User: How can an antibody grip a patch that mixes positively charged side chains with greasy ones and exposed backbone? The target is a DUF2188 domain-containing protein from Alphaproteobacteria.

Target: MPRFEIIYSDEPTSRALSSDSVVARNRIDAADKAMAGLKYAQLQNGAKCYRVIDGHGMVVTRGPKDAARVDT

Starting antibody Fv: VH: QVQLQQPGAELVKPGASVRLSCKASGYTFTRAAMYWVRQRPGQGLQSIGGIDPLDGDTNFNERFKTKATLTVDKSSSIAYLQLNSLTSEDSAVYYCTRFGLTNAIPAMDYWGQGTLVTVSA VL: DIQMTQTTSSLSASLGDRVTISCRASQDIEDLLNWYQQKPDGTVKLLIYYADQLQSGVSSRFSGSGSGTDYSLTIKNLEQEDIATYFCQQSDNSLATFGGGTKLEIK

Here is the predicted structure of the unmutated complex.
Amino acid sequence: MPRFEIIYSDEPTSRALSSDSVVARNRIDAADKAMAGLKYAQLQNGAKCYRVIDGHGMVVTRGPKDAARVDT
Amino acid sequence: QVQLQQPGAELVKPGASVRLSCKASGYTFTRAAMYWVRQRPGQGLQSIGGIDPLDGDTNFNERFKTKATLTVDKSSSIAYLQLNSLTSEDSAVYYCTRFGLTNAIPAMDYWGQGTLVTVSA
Amino acid sequence: DIQMTQTTSSLSASLGDRVTISCRASQDIEDLLNWYQQKPDGTVKLLIYYADQLQSGVSSRFSGSGSGTDYSLTIKNLEQEDIATYFCQQSDNSLATFGGGTKLEIK
Repeated sequence: MPRFEIIYSDEPTSRALSSDSVVARNRIDAADKAMAGLKYAQLQNGAKCYRVIDGHGMVVTRGPKDAARVDT
Repeated sequence: QVQLQQPGAELVKPGASVRLSCKASGYTFTRAAMYWVRQRPGQGLQSIGGIDPLDGDTNFNERFKTKATLTVDKSSSIAYLQLNSLTSEDSAVYYCTRFGLTNAIPAMDYWGQGTLVTVSA
Repeated sequence: DIQMTQTTSSLSASLGDRVTISCRASQDIEDLLNWYQQKPDGTVKLLIYYADQLQSGVSSRFSGSGSGTDYSLTIKNLEQEDIATYFCQQSDNSLATFGGGTKLEIK
């Protein structure tokens, strides 16, 4: 199963408050793990959002949806 | 209404570089990655690579790593593909297409009309 | 790297027919497989994502199936507007690799 990096932060592009390296079936599974981990990161360091990076170095998903609510 | 606007055509000389633009509107530019796709005459679609507009992170399919550079201008919602050291093999249509990152389907859901690049002596 | 193969490069069928276009991935892509239609004028649109999910606004004559490494696009009740080239694509990783395409002609 591929490895993903999850970055937890207080704003979508800010520096990591914490990070995790997870093995997941795919980007969807990795996103579920990131959402679950955000609750813990929020308690530990106040993180508000996450981004998930695949083995090719690019973000494949981020959230939660409210962190990007400048969409009209 | 999501729109990705591209120039219709570019004529360039061998050995030169060209920078293709893709103007995005109708969505928050930083919520989706922008990908570029090449189609040579009579050929299929080839993914060149993608860029995350939030932080500028990129990936490239191996054959394009030295040929292509991806950038964005976040303030104007424009993605750019620069092609270097052009030869006749680079003559193709170049599409921009978005790939959602936030609570989005994992696909290229909106496409530009493509820019026809012709490399001619 | 993940390679996507469409072994049938062209297909000829009659109006009203049901056709199936095949796509194979070089490894399990966990249903992260998309289908695109490219019309003769160059216009590209998404038809199917996540192997079997129909994109909004796409005719229910299109359907997707498969899992693991083997996937298919089915078009029922062929119409003249279905003349196009159909591409599969993996979205399992961020390289987003396409298959070689299958050109559909109506005879």

Model: It has to offer polar partners for the charges and backbone while covering the nonpolar surface. All structures and binding outcomes here come from a predictive model, not from measurement. Numbering runs sequentially along each chain, without an antibody scheme.

User: What does heavy-chain L54→A do? The leucine rests against target T13 and R62.

Model: Predicted binding is about unchanged, so the starting design stays. The variant's placement is uncertain, but the leucine's bulk appears dispensable.

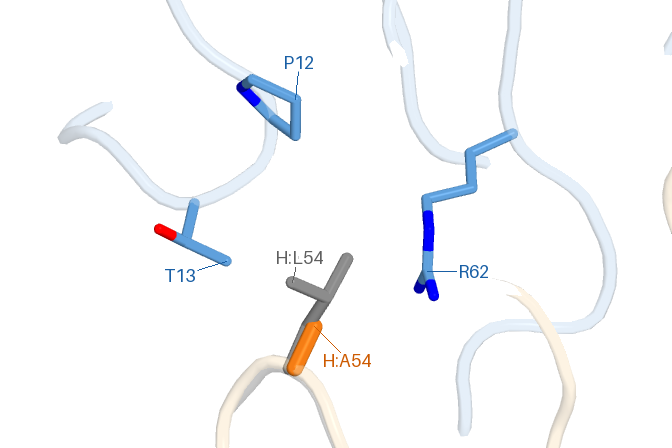
Heavy-chain L54→A is overlaid on the earlier pose near target P12, T13 and R62, with the old side chain gray, the new one orange and the target blue. Only one of the repeated predictions is pictured each time, with dashes for its possible hydrogen bonds; the text goes by what most predictions agree on, which may be fewer bonds.

User: Suppose heavy-chain L54→R comes with heavy-chain R31→H and light-chain S91→K. R31 touches target A68 and forms a salt bridge with D71, while the S91 backbone hydrogen-bonds to target R27.

Model: That design is a poorer predicted binder, with no reliable pose. New positive charges near target R62 and R27 may be repelled, though no replacement can be blamed individually.

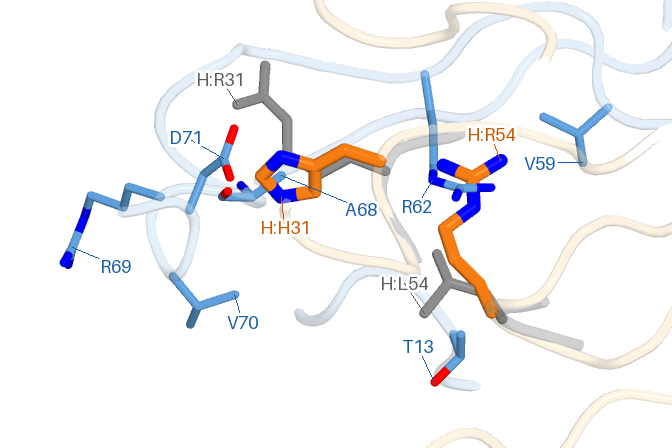
Heavy-chain L54→R and R31→H are overlaid on the earlier pose near target T13, R62 and D71.

User: And light-chain S94→P? The serine touches target M58 and hydrogen-bonds to target D54 through both backbone and side chain.

Model: The result is a poorer predicted binder. Its pose is unresolved, but proline has neither a backbone NH nor a hydroxyl, so it probably leaves the aspartate unpartnered.

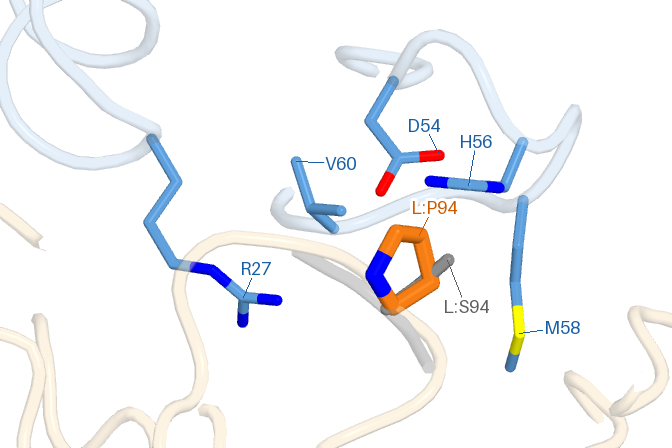
Light-chain S94→P is overlaid on the earlier pose near target D54, H56 and M58.

User: What about heavy-chain R31→K and N103→K with light-chain N93→L? R31 pairs with target D71, N103 lies against target K65, and N93 against target H56.

Model: Together they make a poorer predicted binder that cannot be placed reliably. A lysine facing target K65 could cause repulsion, but its effect is not separated from the others.

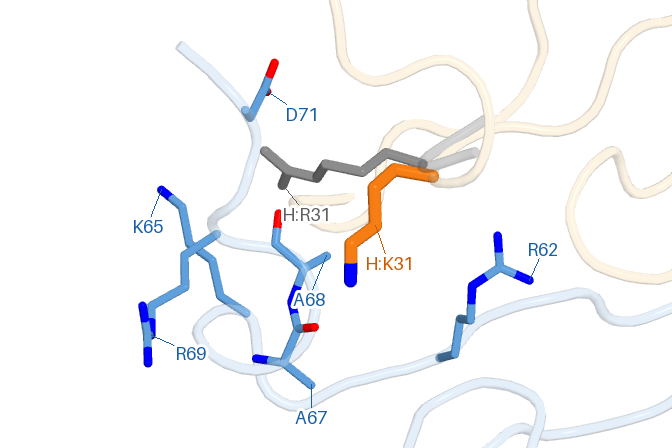
Heavy-chain R31→K is overlaid on the earlier pose near target A68 and D71.

User: Take heavy-chain D52→W and N59→W with light-chain L95→N. D52 forms a salt bridge with target R62, N59 touches target M58, and L95 touches target H56.

Model: This is a poorer predicted binder than the start. No dependable structure emerges, so the lost charge, crowding by the tryptophans and reduced nonpolar contact all remain possible causes.

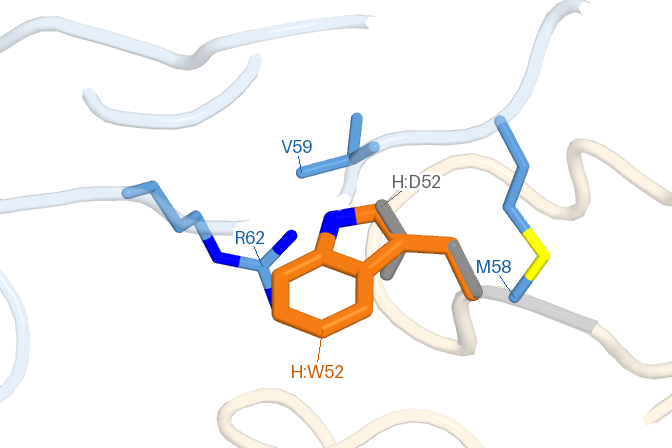
Heavy-chain D52→W is overlaid on the earlier pose near target M58, V59 and R62.

User: How does heavy-chain T102→E fare? The threonine sits against target K65.

Model: It is neither a better nor a poorer predicted binder, and is not kept. Glutamate could pair with the lysine, but the uncertain pose cannot establish that, and exposed charge pairs often gain little over contact with water.

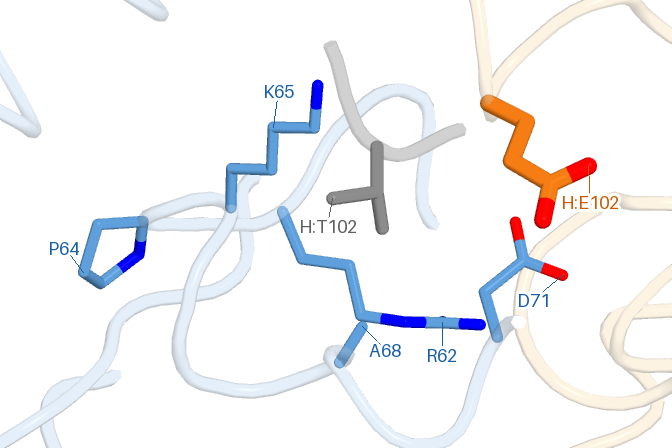
Heavy-chain T102→E is overlaid on the earlier pose near target R62 and K65.

User: Heavy-chain D55 only grazes target R51. What happens with D55→W?

Model: The design becomes a poorer predicted binder, without a trustworthy pose. Even a loosely placed acid may help near an arginine, or the large ring may not fit.

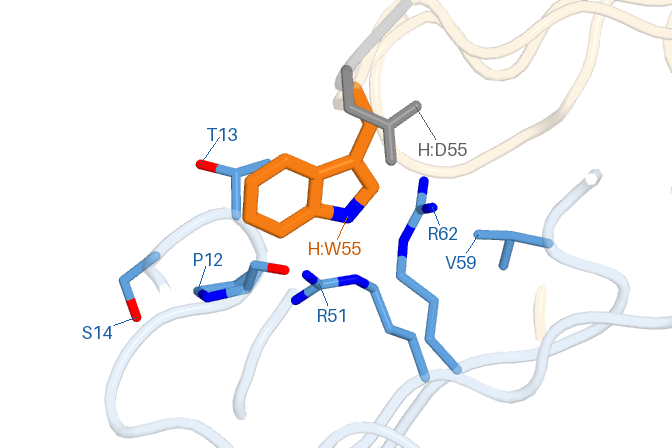
Heavy-chain D55→W is overlaid on the earlier pose near target T13, R51 and R62.

User: Consider heavy-chain T102→W, N103→D and P106→G. The first two positions contact target K65, and the proline brushes target R27.

Model: This is a far better predicted binder and becomes the best design so far. W102 spreads across target P12, R62, G63, A67 and A68, while D103 only skims K65 and G106 still brushes R27.

Elsewhere, new contacts join heavy-chain R31 to the target A68 backbone, light-chain E30 to target N26, and light-chain L32 to target R27. Heavy-chain T30, F99 and L101 each give up an interaction. The broad aromatic surface is a plausible source of the gain, but the credit belongs to the replacements as a set.

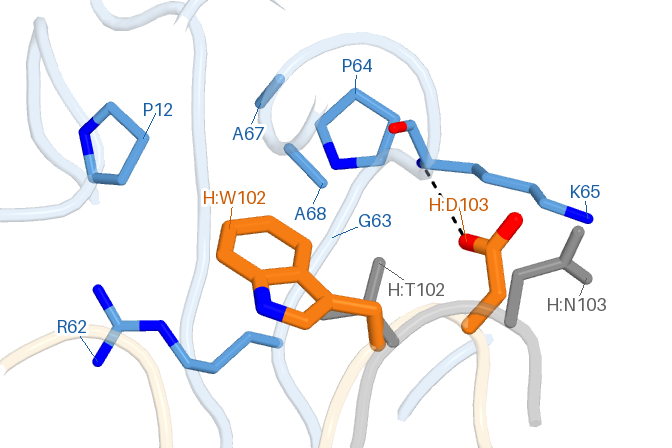
Heavy-chain T102→W and N103→D are shown with target P12, R62, G63, K65, A67 and A68.

User: From there, what does heavy-chain G106→F do? The glycine makes only marginal contact with target R27.

Model: It gives a far poorer predicted binder than the best design so far. The ring reaches target R27, I28 and T61, and a few contacts appear elsewhere. However, light-chain L32 and S91 lose interactions with target R27, and heavy-chain R31 loses its hydrogen bond to target A68. The added bulk seems to disturb a better arrangement.

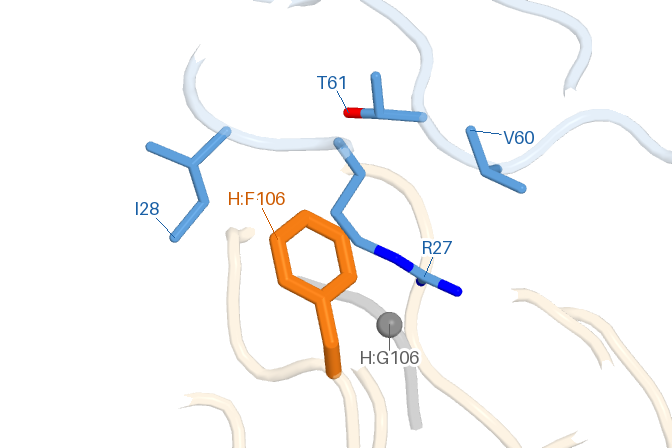
Heavy-chain G106→F is shown with target R27, I28, V60 and T61.

User: And heavy-chain D52→G? In the best design so far, the aspartate lies against target M58 and V59.

Model: A far poorer predicted binder results, with no settled pose. Glycine removes the contacting side chain and its charge, and may also loosen the loop.

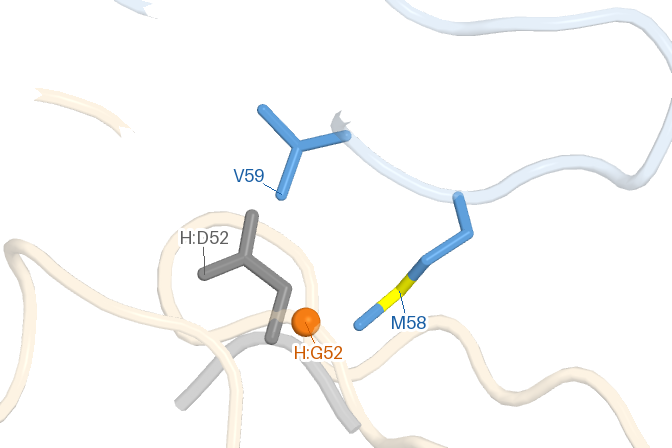
Heavy-chain D52→G is overlaid on the earlier pose near target M58 and V59.

User: What about heavy-chain A104→V with light-chain Y50→W and L95→I? A104 grazes target R27 and I28, Y50 grazes I28, and L95 rests on target H56.

Model: The combination is a far poorer predicted binder, and its placement is unclear. Larger residues may crowd target I28, or isoleucine may fit the histidine badly; these effects cannot be separated.

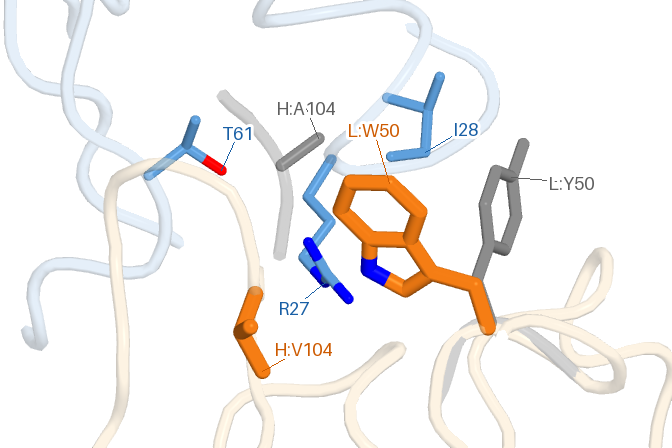
Light-chain Y50→W and heavy-chain A104→V are overlaid on the earlier pose near target R27, I28 and T61.

User: What if light-chain L95→D is made alone, at that same contact with target H56?

Model: That makes a far poorer predicted binder. Without a reliable pose the reason is tentative, but the histidine may need leucine's nonpolar shape. That would also fit the designs containing asparagine or isoleucine here.

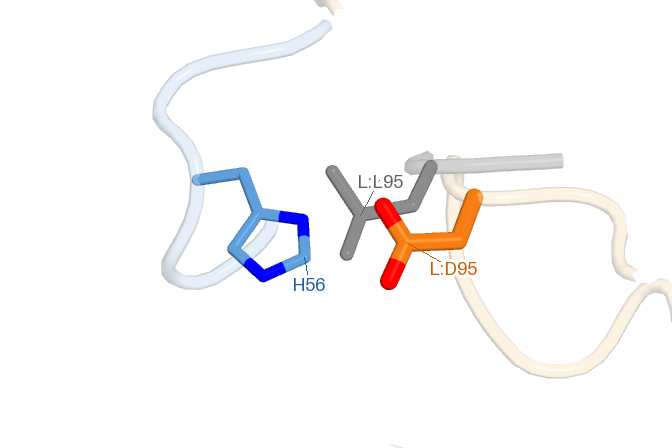
Light-chain L95→D is shown with target H56.

User: Heavy-chain A32 has no consistent contact with the target. What does A32→Y do?

Model: It yields a better predicted binder, now the best design so far. The tyrosine makes no lasting target contact either, but the neighboring heavy-chain R31 gains a backbone hydrogen bond to target R62. The ring may act indirectly by positioning its loop.

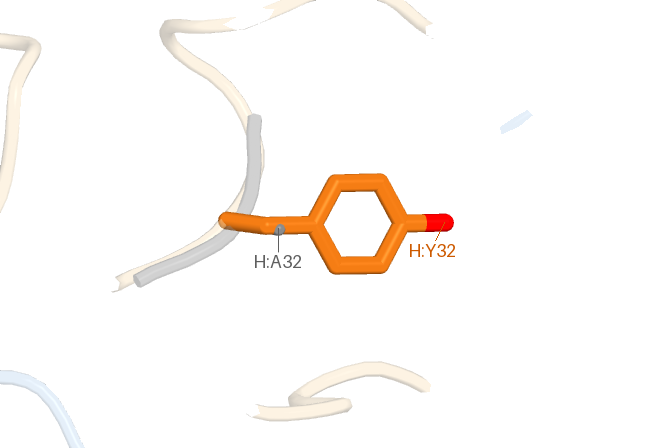
Heavy-chain A32→Y is shown, with no target residue close enough to draw.

User: And heavy-chain R31→S? Besides that backbone bond, the arginine now touches target P12 and V70 and forms a salt bridge with D71.

Model: This design is a better predicted binder and takes over as the best so far. Serine keeps only the backbone bond to target R62. Heavy-chain N59 gains contact with target H56, while heavy-chain L101 leaves target V60. The contacts do not readily explain the gain, though a small neutral residue may sit more easily beside the target's arginine.

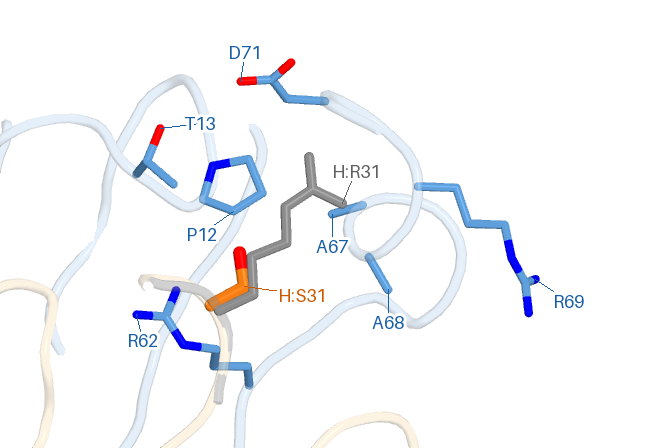
Heavy-chain R31→S is shown with target P12, R62 and D71.

User: What does heavy-chain T30→H do? At this stage, the threonine's backbone hydrogen-bonds to target R62.

Model: It is a comparable predicted binder, so threonine stays. Histidine touches target T13 in place of that bond, apparently an even trade.

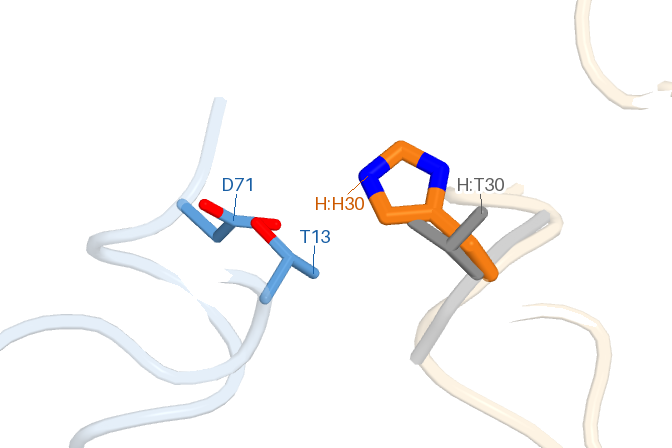
Heavy-chain T30→H is shown with target T13 and D71.

User: Which design is best overall?

Model: The one carrying heavy-chain R31→S, A32→Y, T102→W, N103→D and P106→G, with the light chain unchanged. It is a far better predicted binder than the start, and its interface is modelled with confidence.

Final design: VH: QVQLQQPGAELVKPGASVRLSCKASGYTFTSYAMYWVRQRPGQGLQSIGGIDPLDGDTNFNERFKTKATLTVDKSSSIAYLQLNSLTSEDSAVYYCTRFGLWDAIGAMDYWGQGTLVTVSA VL: DIQMTQTTSSLSASLGDRVTISCRASQDIEDLLNWYQQKPDGTVKLLIYYADQLQSGVSSRFSGSGSGTDYSLTIKNLEQEDIATYFCQQSDNSLATFGGGTKLEIK

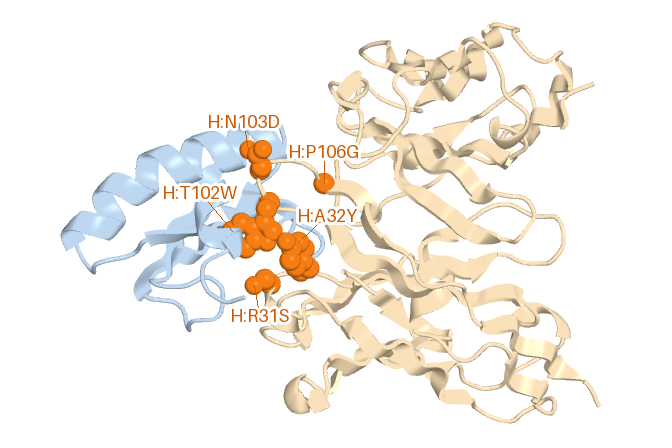
The whole final complex is shown with the target pale blue, the binder pale orange and the side chains that differ from the start as orange spheres.

User: So what does this target want from a binder?

Model: The predictions favor backbone hydrogen bonds to target R62 from heavy-chain T30, S31 and L101, with L101 also covering target V59 and T61. Beside them, they favor a broad aromatic at heavy-chain 102 over target P12, G63, A67 and A68, as part of a set with D103 and G106. Heavy-chain 31 does well small and neutral, and 32 as a tyrosine. Heavy-chain D52 is worth keeping against target V59, as is D55, which ends up paired with target R51.

On the light chain, the predictions favor hydrogen-bond donors at S94 for target D54 and leucine at 95 against target H56. Light-chain E30, L32 and S91 hold target R25 through I28 in the final model.

They disfavor a bulky ring at heavy-chain 55 or 106, glycine at heavy-chain 52, proline at light-chain 94 and an acid at light-chain 95. Extra positive charge facing the target's arginines and lysine also looks best avoided, although that evidence comes only from combined replacements.